# Mutating a nanobody against ribosomal protein bS6c

A lone glutamate sits among the hydrophobic side chains and arginines on the strands of the target site in small ribosomal subunit protein bS6c from Florideophyceae. All structures and outcomes described here are model predictions, untested by experiment.

Target sequence: MFLNTYEIVYILRPNTTEKVNLEIVSEYKNLIKKNGGYDICVQHRGRRHLSYNIKQYYDAIYVQMTFKGNGQMIGMIEKSMKFNEYIIRYLTTRQDKVIEPTITV

Starting nanobody: EVQLVESGGGLVQAGGSLRLSCAASGSIFGPHYMGWYRQAPGKQRVVVASIRIFGRTKYSNSVKGRFTISRDNAKNTVYLQMNSLKPEDTAVYYCWLLDFNGDRYWGQGTQVTVSS

Predicted structure:
């Protein structure tokens, strides 16, 4: 099976502690590794102001994760993130190794 | 709800330069990706360049080294600096936006014509 490069950007509730943040990172890194994924890179992008009209949250903690994997891994990760109480939102994008990312209409 | 307006297209001689702008307006949900694709007459549309939420850029091989994508987050505007233009770059250039809900938006396009 082909492995592709994926990026998942997810944002955490602003009151999330560093300890919880790192536990969440570890959980997803382990899930990727167990399923044959590799080249996992996590960048903590810090607390950023949300300039959108979301009254409950004015800030959020951003995490950027990239890795080599497949669509099955993405499905498992997204299902886990959907039910993670600390994660407000996430977005996955895909990159092919040979060509630039394709935007589907 | 989100509108994208491209500008900066026109006629230019081969070897010349143009700078495209695309301003996003309306209620944009969350951080967003922006980029450009183009469609030449009789051809399929192809991706030109993208800029991700945290500034990472990516280019198609045909424009790498000649085109530069950038953004001004305060203005929700993306730019495409096109240098060393070739007749093969002649196309309608469309900007796009992908918001944090996964919703996608496109502009109406701006014509770029490169004469030899």
């Amino acid at each position: 099976m082909f492995l592709n490069t994926y990026e998942i950007v997810y944002i955490l509730r602003p009151n999330t502690t560093e300890k919880v943040n790192l536990e969440i990172v570890s959980e997803y890194k382990n899930l990727i590794k167990k399923n044959g994924g590799y080249d996992i890179c996590v960048q903590h992008r810090g607390r950023r102001h949300l300039s959108y009209n979301i009254k409950q949250y004015y800030d959020a903690i951003y995490v950027q994760m990239t890795f080599k994997g497949n669509g099955q891994m993405i499905g498992m990760i997204e299902k886990s993130m959907k039910f993670n109480e600390y994660i407000i939102r996430y977005l996955t994008t895909r990159q092919d190794k040979v060509i630039e990312p394709t935007i589907t209409v | 709800e989100v509108q994208l307006v491209e500008s900066g297209g026109g006629l230019v001689q081969a070897g010349g330069s143009l700078r495209l702008s695309c301003a996003a307006s309306g209620s944009i949900f969350g951080p967003h990706y922006m980029g450009w694709y183009r469609q030449a007459p009789g051809k399929q549309r192809v991706v030109v360049a993208s800029i991700r939420i945290f500034g990472r850029t990516k280019y198609s091989n045909s424009v790498k080294g000649r085109f530069t994508i950038s953004r001004d987050n305060a203005k929700n505007t993306v730019y495409l600096q096109m240098n060393s233009l070739k007749p093969e770059d002649t196309a309608v250039y469309y900007c796009w936006l992908l918001d944090f809900n996964g919703d996608r938006y496109w502009g109406q396009g701006t014509q770029v014509t490169v004469s030899s």

Residues are numbered sequentially along each chain, without an antibody numbering scheme. Each round mutates the parent sequence, the best design so far, and is judged against it.

## Round 1: P31W, R52S, F54T, D99W

Binder P31 rests on target Y62, and binder R52 forms a salt bridge to E7 and a hydrogen bond to T93. Binder F54 lies against target V9, R45, R48, Y62 and Q64, while binder D99 grazes L91. The mutations are predicted to be damaging. No reliable pose emerges, plausibly because CDR2 loses both a charge pair and an aromatic ring.

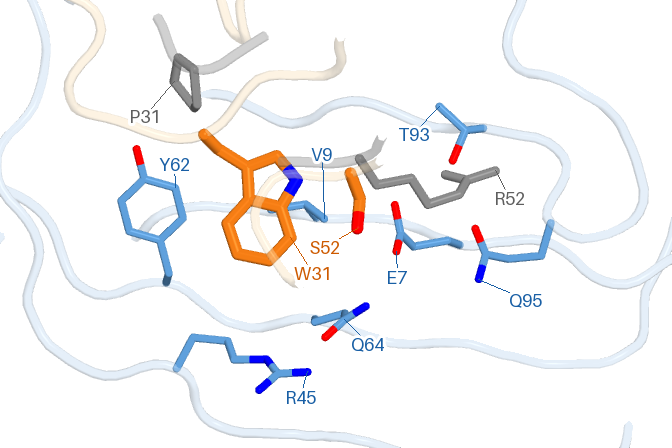
P31W and R52S near target E7, Y62 and T93, with old side chains gray, new ones orange and target residues blue. Throughout, dashed lines are the polar contacts of just the one model drawn; the text follows the consensus of the predictions, so the two can differ.

## Round 2: F54L, Y59L

Leucine replaces binder F54, beside the target's R45 and R48, and binder Y59, which has no stable contact. The result is a predicted loss, with uncertain docking. Leucine may be a poor substitute for a flat ring against arginines.

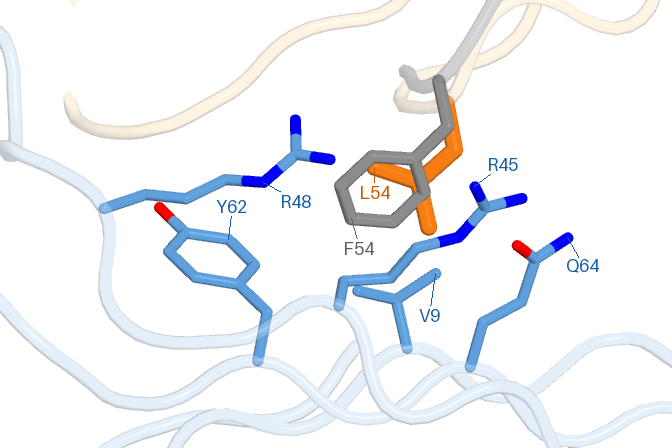
F54L beside target V9, R45, R48, Y62 and Q64.

## Round 3: F29V, Y33N, D99V

In CDR1, F29 touches target I54 and R89, and Y33 hydrogen-bonds to target E7 while covering L91 and T93. Mutating both along with the binder's peripheral D99 is predicted to be damaging. The pose is unresolved, perhaps because smaller side chains bury less surface.

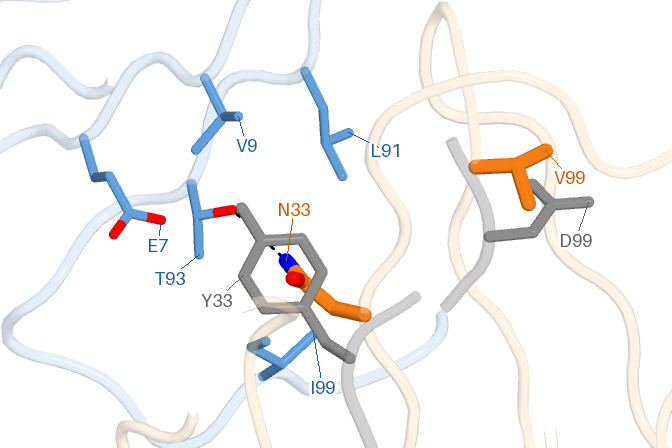
Y33N and D99V with target E7, L91 and T93.

## Round 4: F54D, K58Y

Aspartate replaces the binder ring lying on target V9 and Y62, and tyrosine replaces binder K58, which brushes Q95. A predicted loss follows, without a dependable pose. Nearby target arginines may not offset the cost of burying a carboxylate.

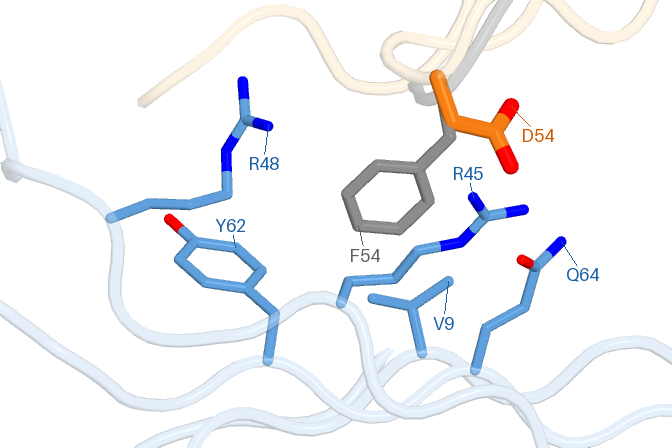
F54D overlaid on the parent pose, with target R45, R48 and Y62.

## Round 5: F29W, K58N, L98V

Binder F29 contacts target I54 and R89, binder K58 skims Q95, and binder L98 leans on L91. The combination is predicted to be damaging. No trustworthy contacts are available to explain why.

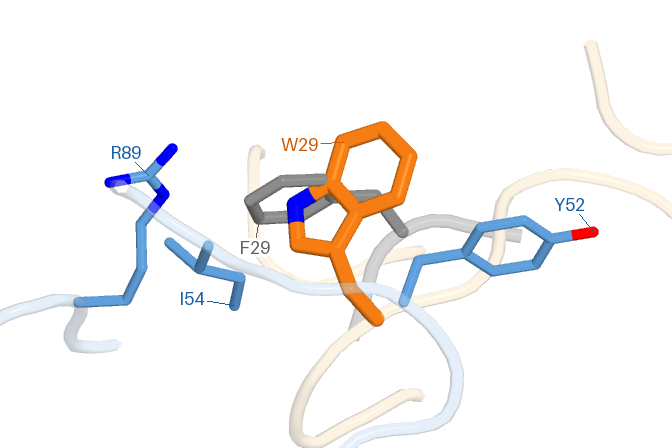
F29W near target Y52, I54 and R89.

## Round 6: F54E, K58T

Binder F54, between target V9 and the arginines, becomes glutamate, while binder K58, near Q95, becomes threonine. This brings a predicted loss and an uncertain pose. The longer acid probably also lacks the nonpolar surface this patch favors.

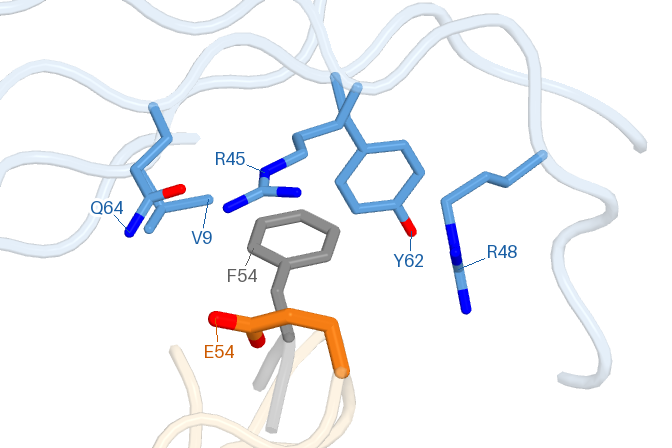
F54E overlaid on the parent pose, with target V9, R45 and R48.

## Round 7: P31G, F54K, K58G, F100S

F100 in CDR3 covers target V9, I11, R89, Y90 and L91. It changes alongside binder P31 and F54, both on target Y62, and the binder's marginal K58. The set is predicted to be damaging. Docking is unreliable, plausibly because two broad aromatic contacts disappear and lysine faces arginines.

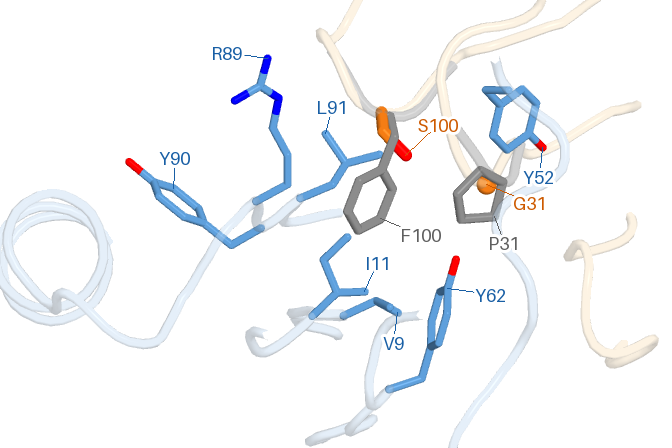
F100S and P31G overlaid on the parent pose, with target I11, Y62 and L91.

## Round 8: F100G, N101D

This round removes the binder ring beside target I11 and L91 and puts a charge on binder N101, which hydrogen-bonds to R89. The outcome is a predicted loss, with no settled pose. Glycine would leave the hydrophobic patch uncovered and may loosen CDR3.

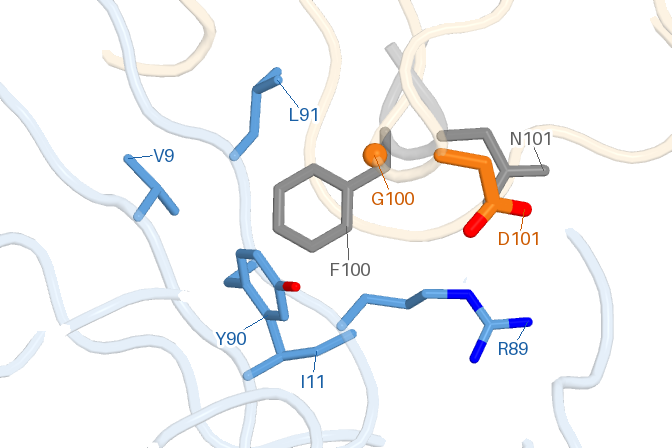
F100G and N101D with target I11, R89 and L91.

## Round 9: R56Y, R104K

Binder R56 only brushes target Q95, and binder R104 has no persistent partner. The pair is predicted to be tolerated, with essentially no change, and is not kept. Binder Y56 meets target Q95, binder K104 reaches P101 and T102, and binder F29 adds target Y52. Extra contacts alone do not ensure a gain.

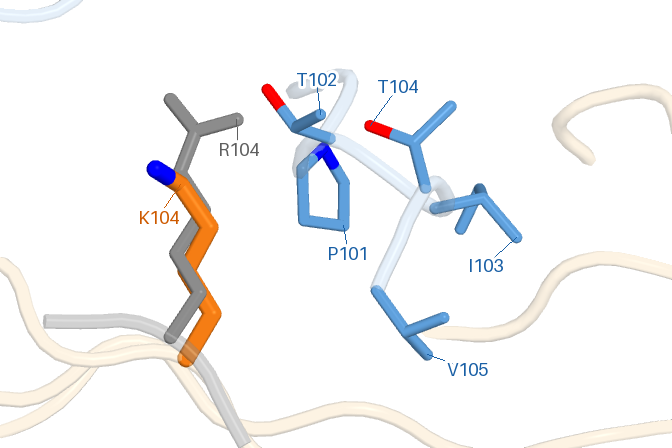
R104K beside target P101 and T102.

## Round 10: G30E, I53Y, F100V, N101D

Binder G30 has no stable contact and binder I53 grazes target V9, while binder F100 and N101 both engage R89. Their replacement is predicted to be damaging. The complex is poorly defined, and valine's short reach is one possible cause.

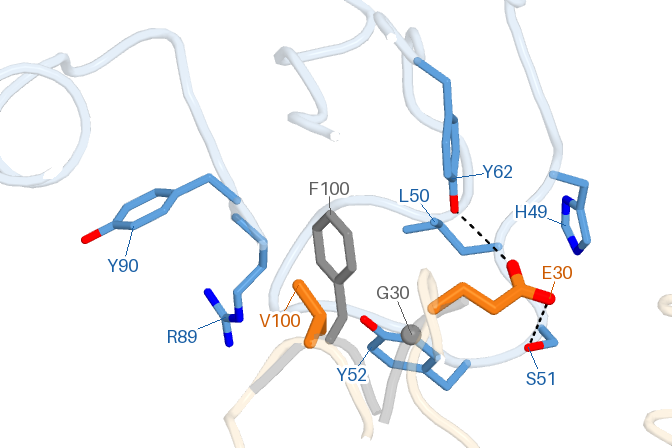
F100V and G30E with target S51, Y62, R89 and Y90.

## Round 11: P31Y, Y59L, F100Y

Tyrosines replace binder P31, on target Y62, and binder F100, on the patch around I11, while the binder's noncontacting Y59 becomes leucine. A predicted loss results, without a credible pose. Added bulk or a buried hydroxyl could be responsible.

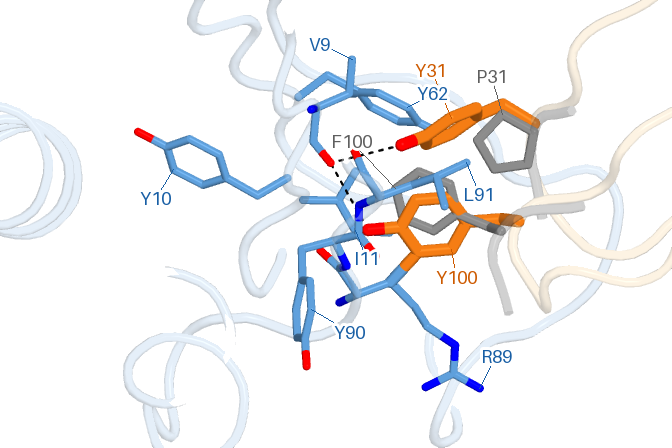
F100Y and P31Y with target V9, I11 and Y62.

## Round 12: P31I, I53R, K58Q, D99N

Binder P31 sits on target Y62, while binder I53, K58 and D99 lightly touch target V9, Q95 and L91, respectively. The mutations are predicted to be damaging. Placement is uncertain, possibly because the new arginine brings charge toward nonpolar V9.

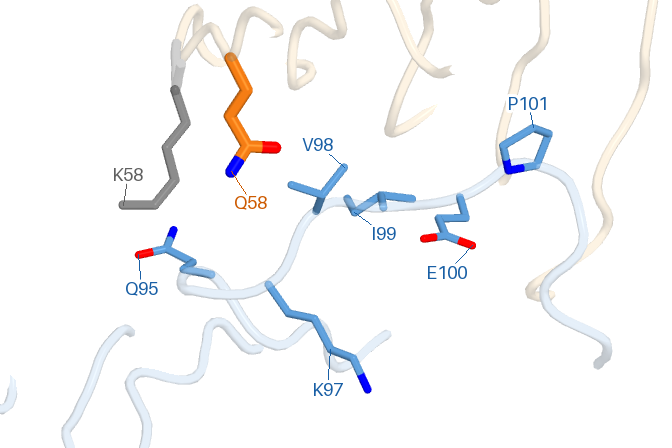
K58Q near target Q95, K97 and I99.

## Round 13: F100I, R104N

Isoleucine replaces binder F100 over target V9, I11 and L91, and asparagine replaces the binder's unengaged R104. This is a predicted loss, with no clear pose. Hydrophobicity alone may not suffice at position 100 when the side chain branches near the backbone.

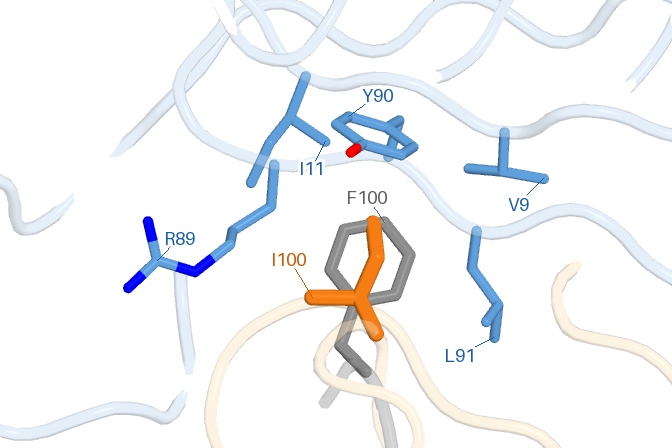
F100I against target V9, I11, R89, Y90 and L91.

## Round 14: R52K, Y59F, W96G

Binder R52 pairs with target E7, whereas binder Y59 and W96 make no lasting contact. The combination is predicted to be damaging and yields no reliable complex. Lysine preserves the charge, so removing tryptophan at the base of CDR3 is a plausible, unisolated cause.

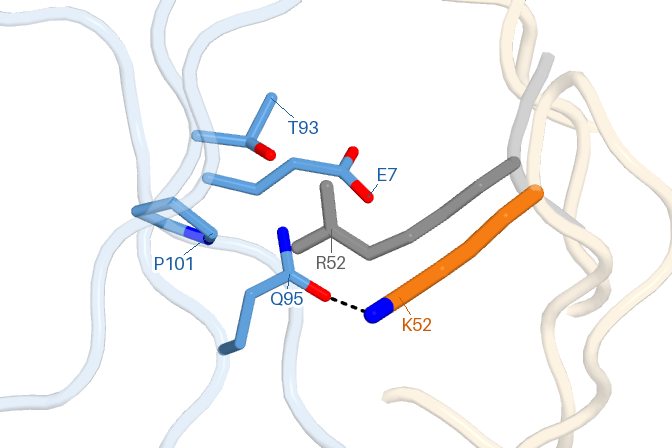
R52K with target E7, T93 and Q95.

## Round 15: I53L, D99E

The parent sequence is still the starting nanobody, whose I53 grazes target V9 and whose D99 grazes L91. These conservative mutations are predicted to be advantageous and are carried forward. Binder L53 settles against target Y62, while binder E99 has no stable partner. Binder F29 loses target I54 and R89, and binder F100 loses I11. Leucine's different branching may fit Y62 better, though neither mutation is tested alone.

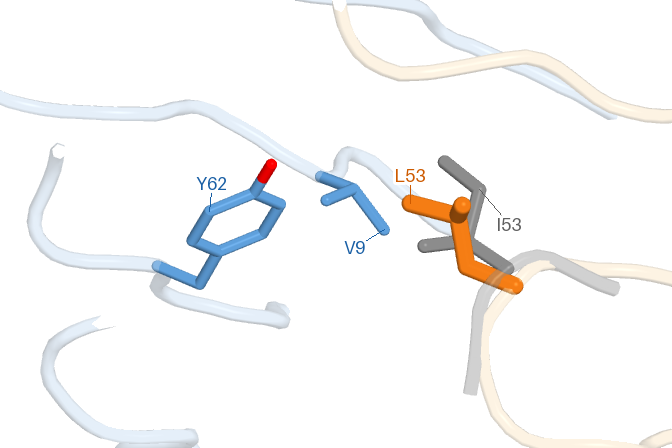
I53L beside target V9 and Y62.

## Round 16: G30D, H32L, S50Y

Binder G30 skims target S51 and I54, binder H32 lacks a steady contact, and binder S50 touches target I99 and hydrogen-bonds to its backbone. The result is a predicted gain, and the variant becomes the parent sequence.

The pose shifts. Binder D30 hydrogen-bonds to target Y62, binder L32 covers V9 and L91, and binder Y50 lies on I99 without the backbone bond. Binder F29 gains target I11, L50 and a backbone hydrogen bond to S51, while binder Y33 leaves E7, L91 and T93. Better coverage of the nonpolar strand surface may outweigh the lost bonds.

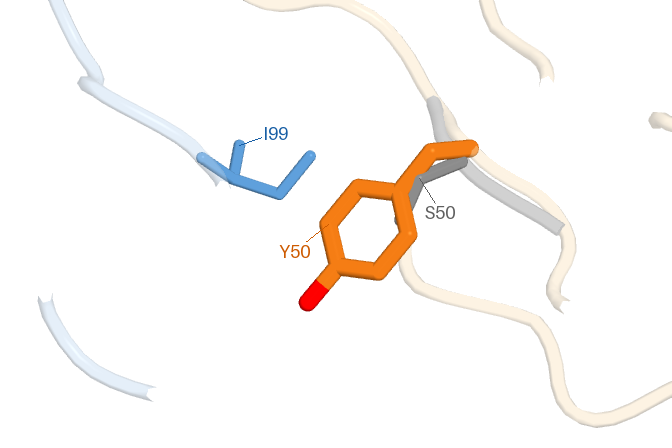
S50Y at target I99, with the old binder overlaid on the new pose.

## Round 17: F29M, L98I

Binder F29 now nestles among target I11, L50, Y52 and I54, while binder L98 only brushes L91, T93 and V98. The pair is predicted to be damaging and is dropped. Binder M29 keeps the loop contacts and adds target R89 but loses I11, and binder I98 stays marginal. Despite new hydrogen bonds to target S51 and T93, the binder framework loses contacts with T102, I103 and T104, which may account for the loss.

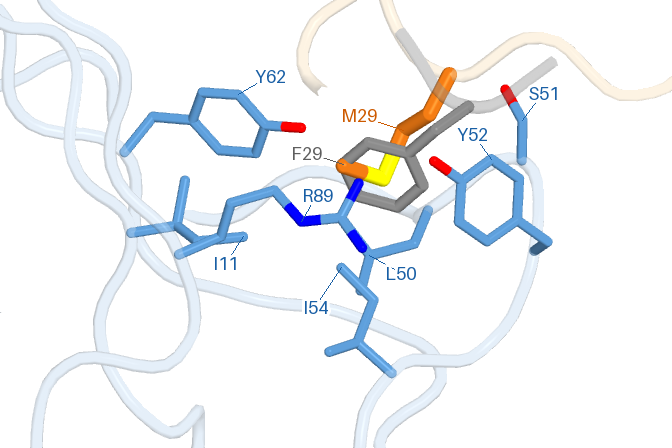
F29M among target I11, L50, Y52, I54 and R89.

## Round 18: I28Q, R56Q, F100M, N101D

Binder I28 grazes target S51 and Y52, and binder R56 has no steady partner. Binder F100 covers target V9, I11, R89 and Y90, while binder N101 skims L91. The set brings a predicted gain and is retained.

Binder Q28 hydrogen-bonds to target R89, and binder M100 covers the old patch plus L91. Binder Q56 and D101 only brush target R45 and R89, respectively. Binder D30 switches its hydrogen bond from target Y62 to S51, and binder F29 loses Y52 and its bond to S51. Flexible methionine and the new glutamine bond may both help, but their effects cannot be separated.

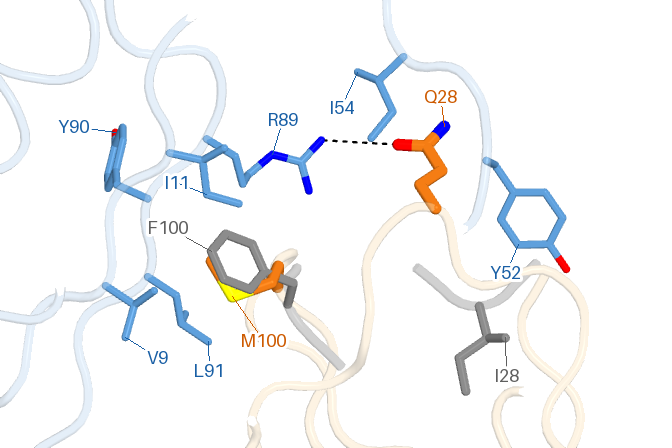
F100M and I28Q with target V9, I11, R89 and L91.

## Round 19: R52K, K58D

Binder R52 retains its salt bridge to target E7, and binder K58 has no stable contact. The mutations are predicted to be advantageous and are kept. Binder K52 maintains the bridge and binder D58 remains unengaged, so the contacts do not explain the gain. The contrast with round 14 shows that a mutation from a losing combination can still belong in a better design.

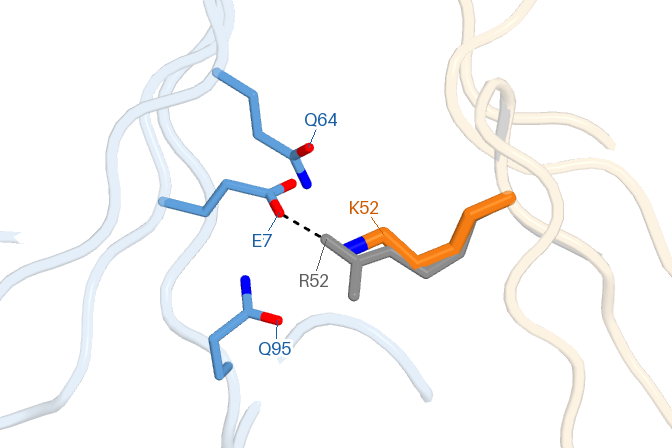
R52K with target E7, Q64 and Q95.

## The final design

The round 19 variant is the best overall and represents a large predicted gain over the start, with a confidently modelled interface. It carries I28Q, G30D, H32L, S50Y, R52K, I53L, R56Q, K58D, D99E, F100M and N101D.

Final sequence: EVQLVESGGGLVQAGGSLRLSCAASGSQFDPLYMGWYRQAPGKQRVVVAYIKLFGQTDYSNSVKGRFTISRDNAKNTVYLQMNSLKPEDTAVYYCWLLEMDGDRYWGQGTQVTVSS

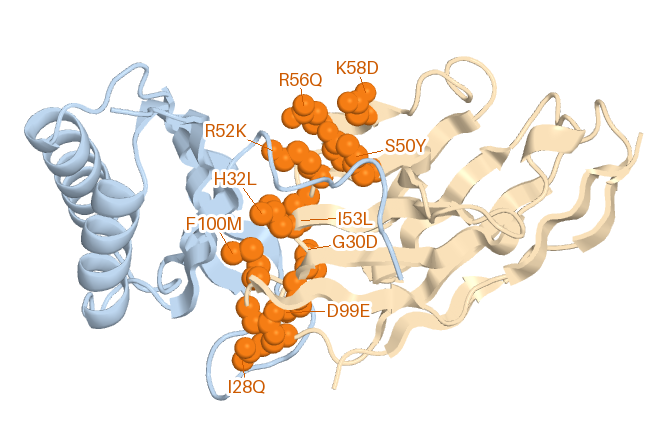
The final complex, with the target pale blue, the binder pale orange and side chains that differ from the start as orange spheres.

## What this target wants from a binder

The predictions favor nonpolar coverage of target V9, I11 and L91, supplied by binder F29, L32, L98 and M100. Next to this patch, they favor an aromatic ring at binder position 54 and leucine at 53 against target R48 and Y62. Polar partners complete the site: a positive side chain at binder position 52 for target E7, and hydrogen-bonding residues at 28 and 30 for target R89 and S51.

The target's C-terminal tail forms a second modelled surface. Binder Y33, Y50 and W96 gather around target I99, while framework residues R45 and V47 pair backbone to backbone with target I103 and P101.

The predictions disfavor charged or smaller replacements for binder F54, and tiny, beta-branched or hydroxyl-bearing residues at position 100. Every variant replacing binder F29 or P31 also fares worse. Because all mutations come in combinations, these preferences for individual positions remain inferences.